# Fitting a two-helix binder to an ArpU family regulator

The binder covers a mostly helical surface of an ArpU family transcriptional regulator from Limosilactobacillus, where small and hydrophobic side chains lie among aromatic and charged ones. It is a minibinder of 63 residues, with two helices facing the target.

Target sequence: MQLFPQLDKDRTFFKVQDFLYNAYPEIKRRAGSWGDYSSPTVDDMPKAPSYGNSSERRMIEHALYGSAVYAVHYAIKHCSATSQIIIKCRYFEELSNSKVKARIGYSGNDAYYSRLKSACAEFADCLEPACNYYGVPEEIIPDLHVYQKQETIRK

Starting binder: SDKEEILDNLWEQFGKTAQAIIHLAEKAKNTSSGKDKKRYRKTIKELAKIFNFLWKQIEKLEQ

Computed backbone of the complex, before any changes:
């Protein structure tokens, strides 16, 4: 058993990819739906009393998702230049791996995939302190690192 | 570029505004003064307008 577990780059890559592909669009939708709250039709009116009105709770929840979106932006900006290009092109512009590989000047698939996995690990590294700094709870953005279990290769 | 610098500044202001809303909401929840609670809620609504404005400006620049 290792004293210092190594990052599982493959599983971290898949977890980062799943987050950017599935979780982040939902986070962004919740942060960016202010039209419903900035249009004071129904939810801006106090109704049945509760601890904090429902309009205020929705504004606070909205701001919390806004902080999460900003934490993702901050994390990308703190990645190295090539990693920023990879993350933006692959997951925000949704370019194929083949197109991203060409844009960053890679010719070999193995080298490209290794670099992509490193970019995702770098993003996870930058995201963790960003979430801590902006008070983003783990229920919204979990730790994206996955560590290897050392399988005993005893002979 | 000037566009990236403006966008970075907008993102920073956006993050600060979101944090201010959250902190004032905690103050409103924890105060026993109805007068202060009302004042905090009014400020939250003003900050929410600024938050929405910043979000829309960021969306425009990212297009």
């Amino acid at each position: 058993m290792q004293l210092f577990p190594q990052l599982d780059k493959d599983r971290t890559f898949f977890k980062v990819q799943d987050f950017l592909y599935n979780a982040y669009p939902e986070i962004k939708r919740r942060a960016g739906s202010w039209g419903d709250y900035s249009s004071p039709t129904v939810d801006d009116m106090p109704k049945a009393p509760s601890y904090g009105n429902s309009s205020e709770r929705r504004m606070i929840e909205h701001a919390l998702y806004g902080s999460a979106v900003y934490a993702v932006h901050y994390a990308i900006k703190h990645c190295s230049a090539t990693s920023q290009i990879i993350i933006k092109c692959r997951y925000f512009e949704e370019l194929s791996n083949s197109k991203v590989k060409a844009r960053i000047g890679y010719s070999g698939n193995d080298a490209y995939y290794s670099r992509l996995k490193s970019a995702c690990a770098e993003f996870a590294d930058c995201l963790e302190p960003a979430c801590n700094y902006y008070g983003v709870p783990e229920e919204i953005i979990p730790d994206l690192h996955v560590y290897q279990k050392q399988e005993t290769i005893r002979k | 570029s000037d566009k990236e610098e403006i966008l970075d500044n907008l993102w920073e202001q956006f993050g600060k505004t979101a944090q201010a809303i959250i902190h004032l909401a905690e103050k409103a929840k924890n105060t026993s003064s109805g007068k202060d609670k009302k004042r905090y809620r009014k400020t939250i609504k003003e900050l929410a307008k600024i938050f929405n404005f910043l979000w829309k400006q960021i969306e425009k620049l990212e297009q």

Every verdict on binding comes from a computed assessment of a modelled structure, and neither is measured. Each candidate carries one replacement in the binder and is compared with the reference, the best design up to that point.

## Helix 1 near the target's Y70 and K77

Problem: Is the W11->L candidate predicted to bind better than the reference, worse, or the same?

Solution: About the same. Tryptophan lies against the target's V69, Y70 and H73 and hydrogen-bonds to H73. Leucine gives up that bond and V69 but keeps the aromatic neighbours, while binder E12 settles against Y70. A smaller hydrophobic side chain seems sufficient.

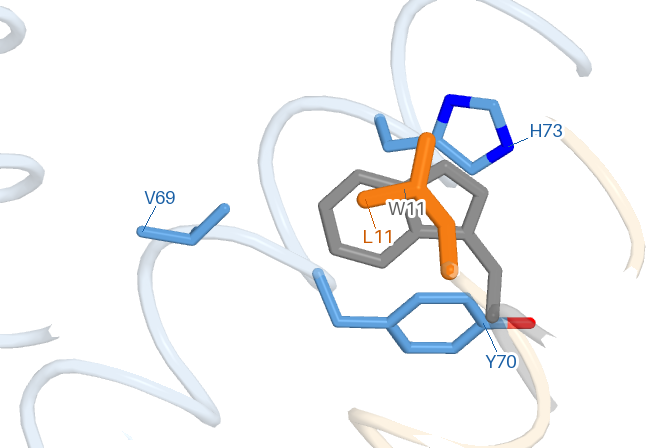
W11->L beside V69, Y70 and H73, with the old side chain gray, the new one orange and target residues blue. These views use one predicted model apiece and draw its polar contacts as dashes; the text follows the consensus of the predictions, so the two can differ.

Problem: Rate E4->K as positive, negative or null for predicted affinity.

Solution: Null, most likely. Reversing this helix 1 charge removes a salt bridge to the target's K77 and leaves no lasting contact. Binder D8 also pairs with K77 in the reference, which may cushion the loss.

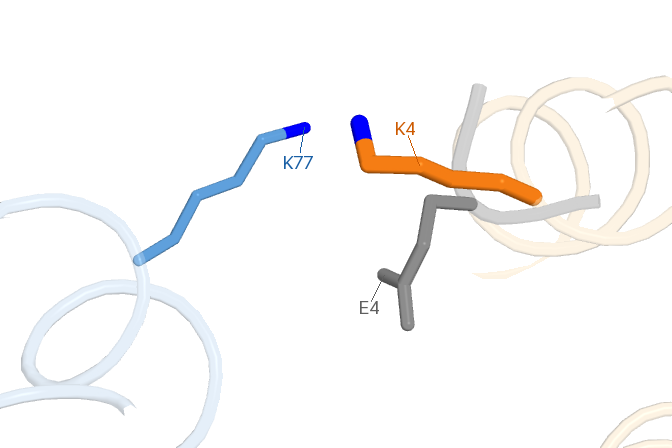
E4->K near the target's K77.

Problem: True or false: N9->F strengthens modelled binding.

Solution: False; it is essentially unchanged. Neither side chain makes steady contact from this helix 1 position, so the added ring has no partner.

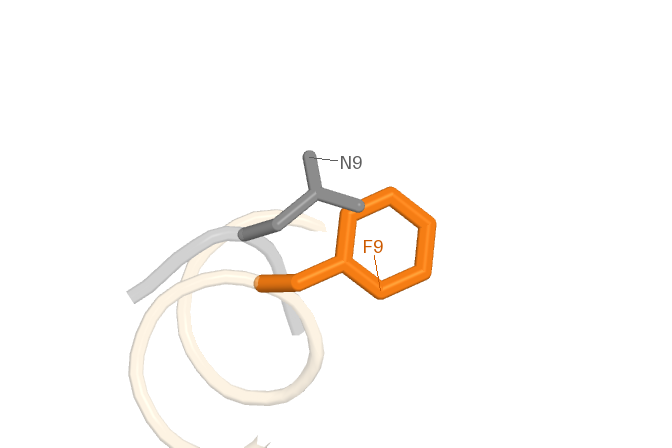
N9->F, with no target residue close enough to draw.

## The central face around the target's A63 and G66

Problem: How is predicted binding affected by F51->L?

Solution: It isn't, really. The helix 2 phenylalanine rests against the target's W34, H62, A63 and G66. Leucine retains only A63, and binder D8 gains contact with K77. Leucine perhaps still fills enough of the space.

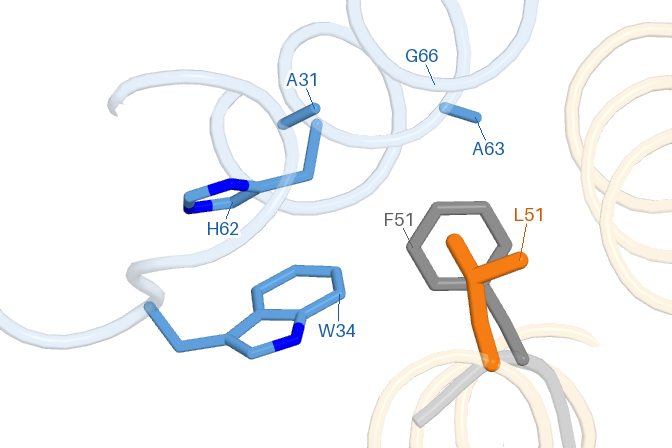
F51->L among the target's A31, W34, H62, A63 and G66.

Problem: Rate F51->V for its expected effect on binding.

Solution: Harmful, most likely. Valine touches only the target's W34, although D8 again gains contact with K77. Shorter than leucine, it probably cannot reach the surface around A63.

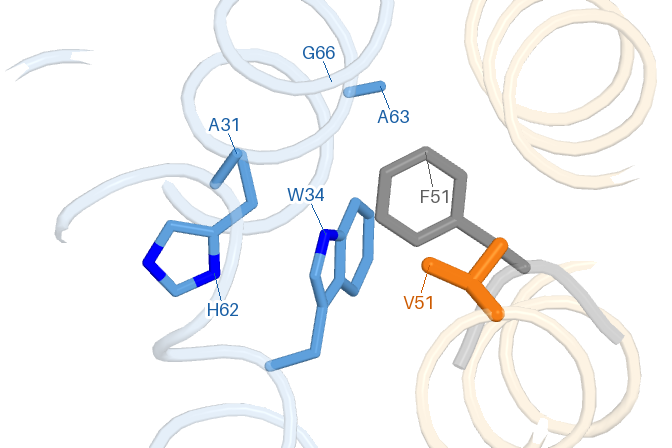
F51->V among the target's A31, W34, H62, A63 and G66.

Problem: Does the I22->W candidate hold the target more tightly in the model?

Solution: Seemingly not; its grip loosens. Isoleucine on helix 1 fits against the target's A63 and L64. Tryptophan trades A63 for G135, and binder Q19 loses its hydrogen bonds to S67 and the Y134 backbone. The bulky ring appears to disturb the local fit.

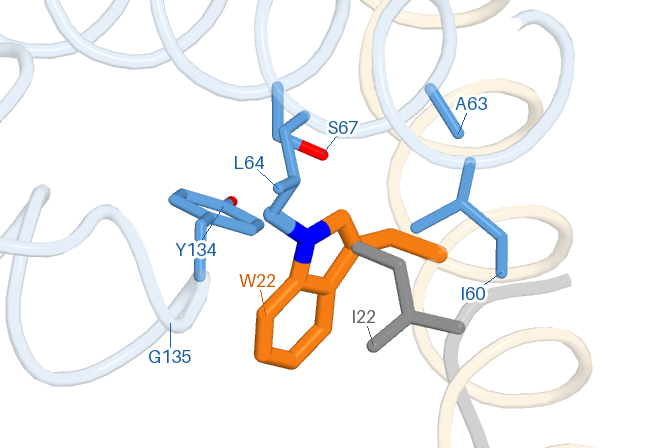
I22->W near the target's A63, L64, S67, Y134 and G135.

Problem: Is the E12->K candidate expected to bind better, worse or the same?

Solution: Much the same. Either side chain only grazes the target's Y70 from helix 1, so charge seems to matter little here.

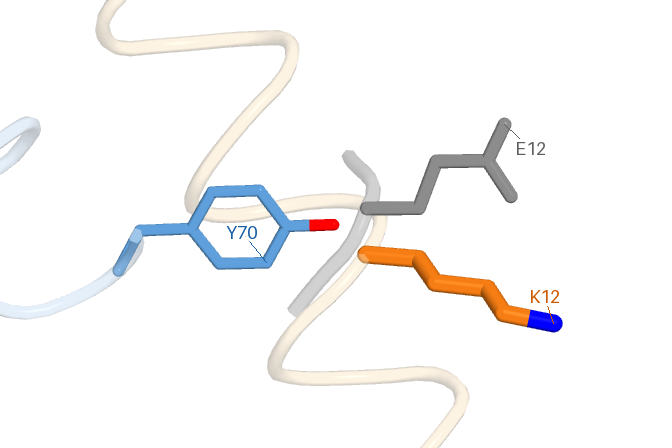
E12->K beside the target's Y70.

Problem: Is F14->S positive, negative or null for computed affinity?

Solution: Negative, most likely. The helix 1 phenylalanine covers the target's G66 and Y70, whereas serine scarcely reaches Y70. Glycine leaves room for a large ring to approach, and a small polar residue probably leaves that room empty. A new contact between binder D8 and K77 does not compensate.

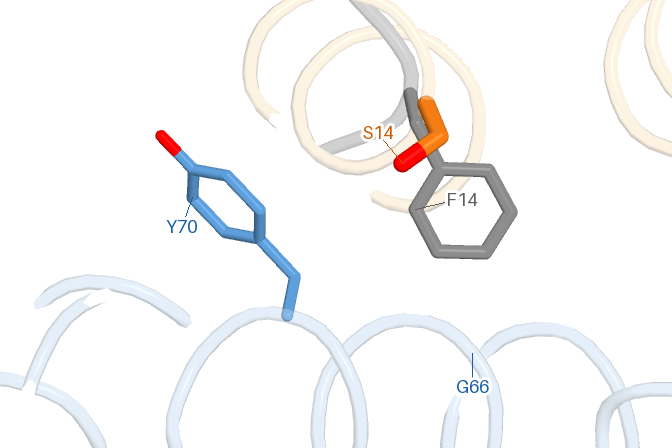
F14->S beside the target's G66 and Y70.

Problem: True or false: Q19->V improves predicted binding.

Solution: False; it stays about level. Glutamine on helix 1 hydrogen-bonds to the target's S67 and Y134 backbone, while valine simply nestles against these residues. The binder shifts, and its E12 takes over from W11 against Y70. Close packing may substitute for the polar bonds.

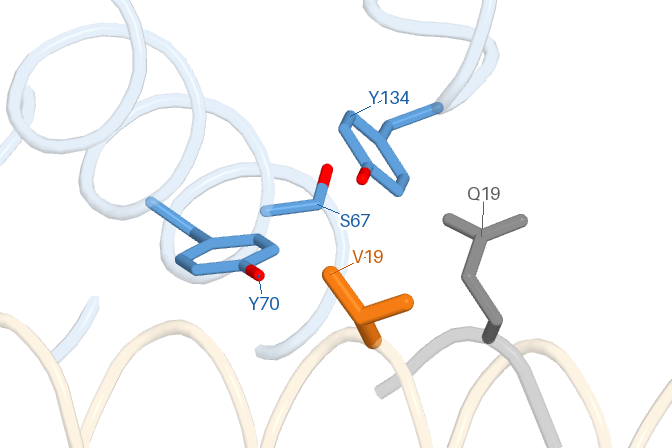
Q19->V near the target's S67, Y70 and Y134.

Problem: What does E12->H do to modelled binding?

Solution: Very little. Histidine, like glutamate and lysine, only brushes the target's Y70. The reference is still the starting design.

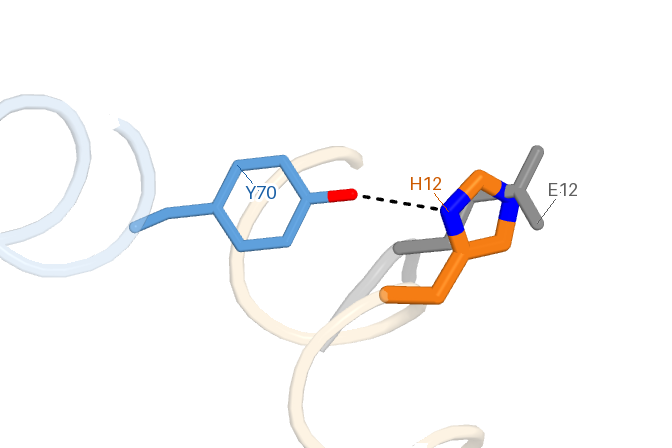
E12->H beside the target's Y70.

## Helix 2 against the target's A31

Problem: Rate W55->F as a change to expected binding.

Solution: Beneficial, most likely, and this candidate becomes the reference. Phenylalanine keeps tryptophan's contacts with the target's K28, A31 and G32 but loses V69. The smaller ring may sit more comfortably, though the contacts alone do not explain the gain.

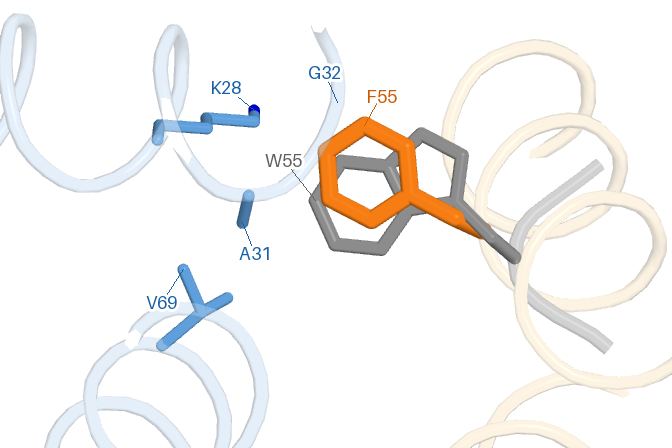
W55->F near the target's K28, A31, G32 and V69.

Problem: Is the F51->K candidate predicted to grip more tightly?

Solution: Seemingly not; its hold weakens. In the new reference, F51 rests on the target's A63 and G66. Lysine keeps A63 and hydrogen-bonds to the A31 backbone, but the binder moves. Binder A18 gains G66 and E62 pairs with K28, while F14 loses Y70 and I44 loses M59. Burying a charge here is probably costly.

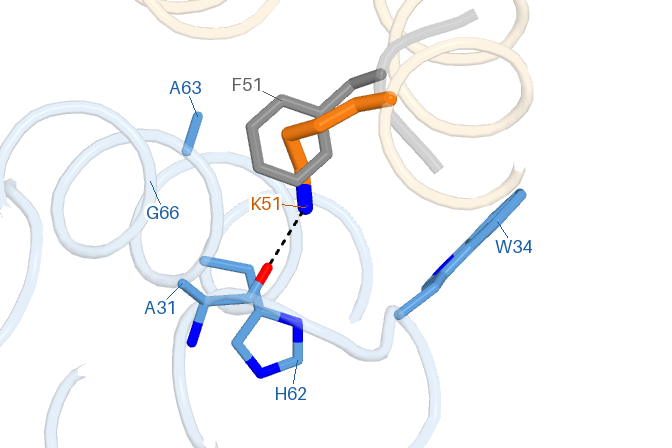
F51->K among the target's A31, W34, H62, A63 and G66.

Problem: Does the model place F51->Y above, below or level with the reference for binding?

Solution: Far above, and it becomes the reference. Tyrosine hydrogen-bonds to the target's A31 backbone and lies against A31, W34, H62 and G66. As the binder shifts, its E26, A28 and K29 meet I60, E56 and N53 respectively, while F14 leaves V69 and Y70. Lysine also reaches that backbone, so the advantage probably lies in making the bond from an uncharged, space-filling ring.

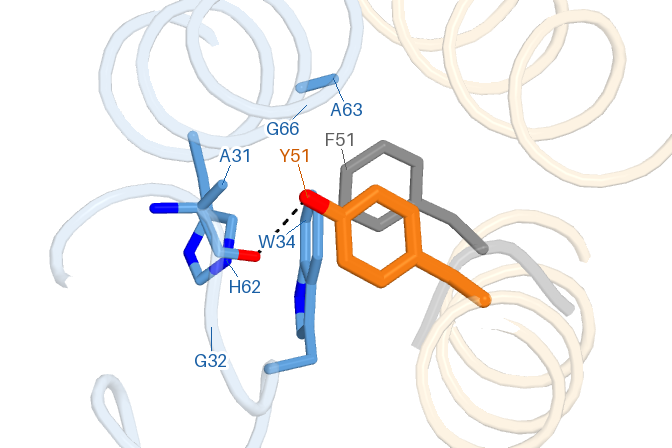
F51->Y among the target's A31, G32, W34, H62, A63 and G66.

## The polar margins and the face between them

Problem: Rate K37->H as positive, negative or null for predicted affinity.

Solution: Null, most likely. This helix 2 position swaps a hydrogen bond to the target's N53 for one to E56, and binder R41 gains a bond to S55. The polar arrangements seem interchangeable.

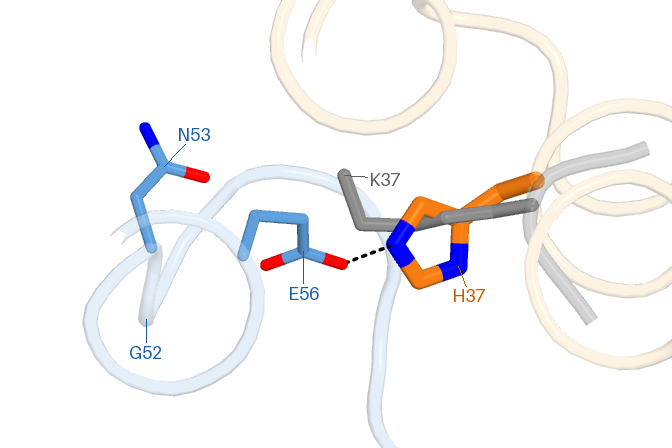
K37->H near the target's G52, N53 and E56.

Problem: True or false: E4->T strengthens computed binding.

Solution: False; it gets weaker. In this reference, glutamate only skims the target's K88, and threonine has no steady partner. So small a change in contacts does not explain the drop, especially as lysine is tolerated in the starting design.

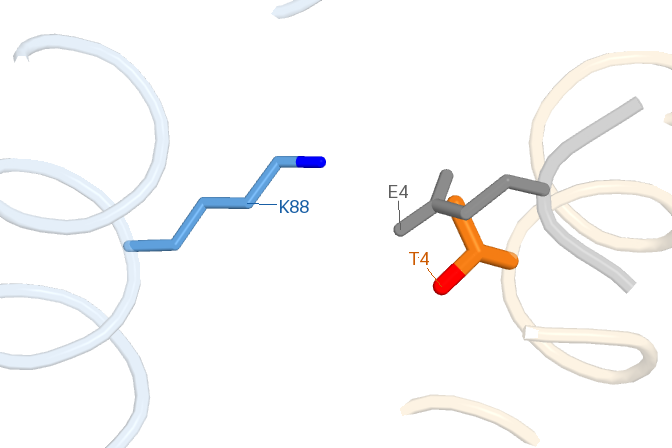
E4->T near the target's K88.

Problem: How does R41->F affect expected binding?

Solution: Negatively. Arginine on helix 2 forms a salt bridge with the target's E56 and a hydrogen bond to the G52 backbone. Phenylalanine can only lean on E56 and M59. Binder K45 gains M59 and Y51 bonds to the H62 backbone, but E26, A28 and K29 lose their contacts. Arginine seems to anchor this end.

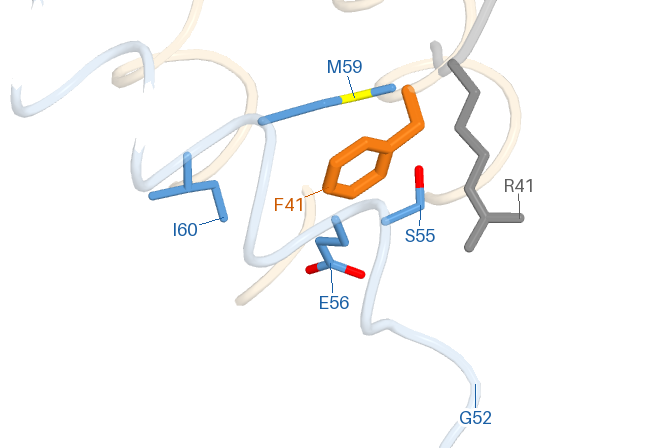
R41->F near the target's G52, S55, E56, M59 and I60.

Problem: Rate Y51->V as a modification to predicted binding.

Solution: Very harmful, most likely. The bond to the target's A31 backbone and all the ring's packing vanish, and binder E26, A28 and K29 also disengage. New contacts from binder D8 to K77 and E62 to K28 do not compensate. Valine again looks too short.

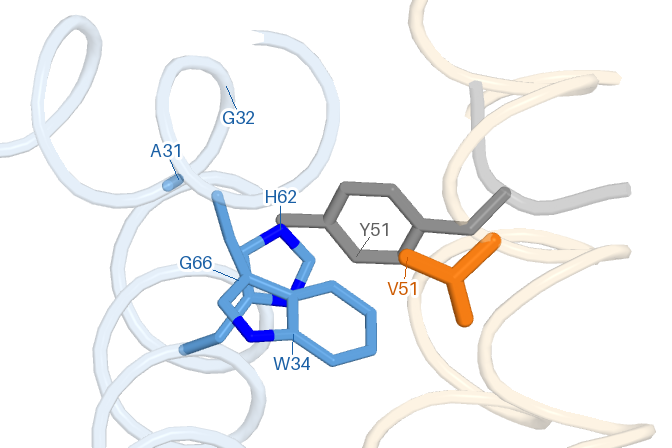
Y51->V among the target's A31, G32, W34, H62 and G66.

Problem: Does the E26->K candidate cling more tightly in the model?

Solution: Seemingly not; its grip stays similar. Glutamate on helix 1 lies against the target's I60, which lysine only grazes. That contact appears to contribute little.

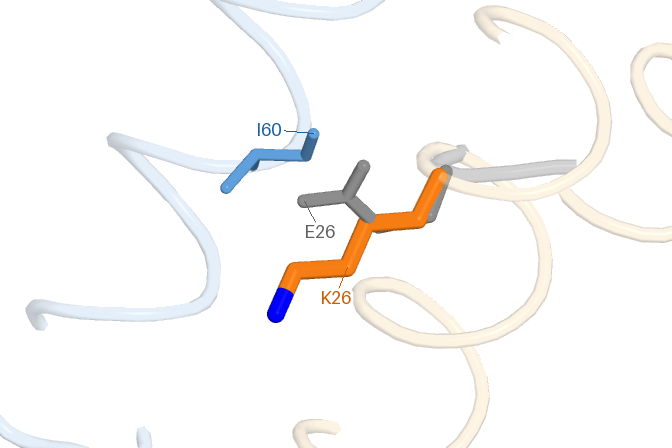
E26->K beside the target's I60.

Problem: Is the G15->I candidate predicted to bind better, worse or the same?

Solution: Better, and it becomes the reference. Glycine on helix 1 hardly reaches the target's Y70, whereas isoleucine fits against S67, Y70 and Y134, probably filling a gap beside the tyrosines. Binder E12 gains a hydrogen bond to Y70, while N52 loses contact with S33.

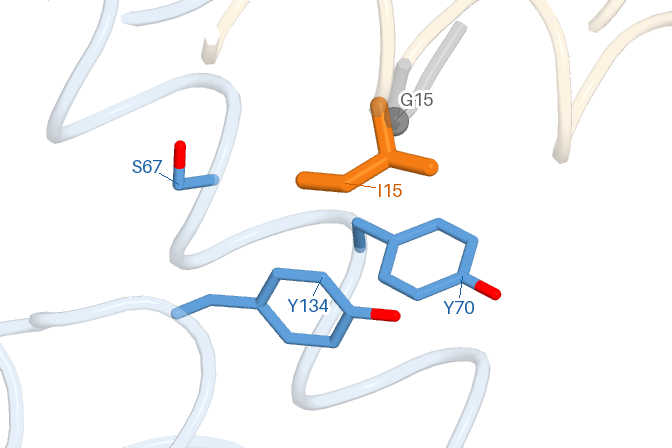
G15->I among the target's S67, Y70 and Y134.

## What the target's surface asks for

The best design carries W55->F, F51->Y and G15->I. It is predicted to bind far better than the start, with a confidently modelled interface.

Final binder: SDKEEILDNLWEQFIKTAQAIIHLAEKAKNTSSGKDKKRYRKTIKELAKIYNFLFKQIEKLEQ

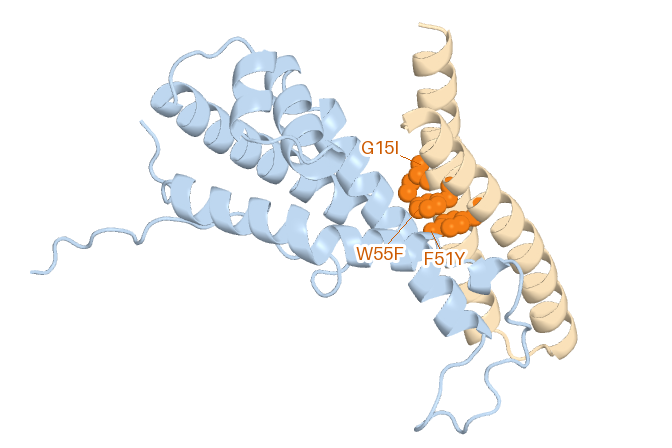
The final complex, with the target pale blue, the binder pale orange and side chains that differ from the start as orange spheres.

The predictions favor tyrosine at binder position 51, where it lies against the target's A31, H62 and G66 and bonds to the A31 and G66 backbones in the final model. They prefer phenylalanine to tryptophan at 55, and favor phenylalanine at 14 over the target's G66. Isoleucine suits position 15, beside Y70 and Y134, and position 22, against A63 and L64. Arginine at 41 supplies a partner for the target's acidic E56.

Binder positions 9, 11, 12, 19, 26 and 37 accept the replacements tried with little predicted change, while position 4 gives mixed results, so its glutamate is the cautious choice. The predictions argue against valine or lysine at 51, serine at 14, the bulk of tryptophan at 22, and exchanging the charge at 41 for a hydrophobic ring.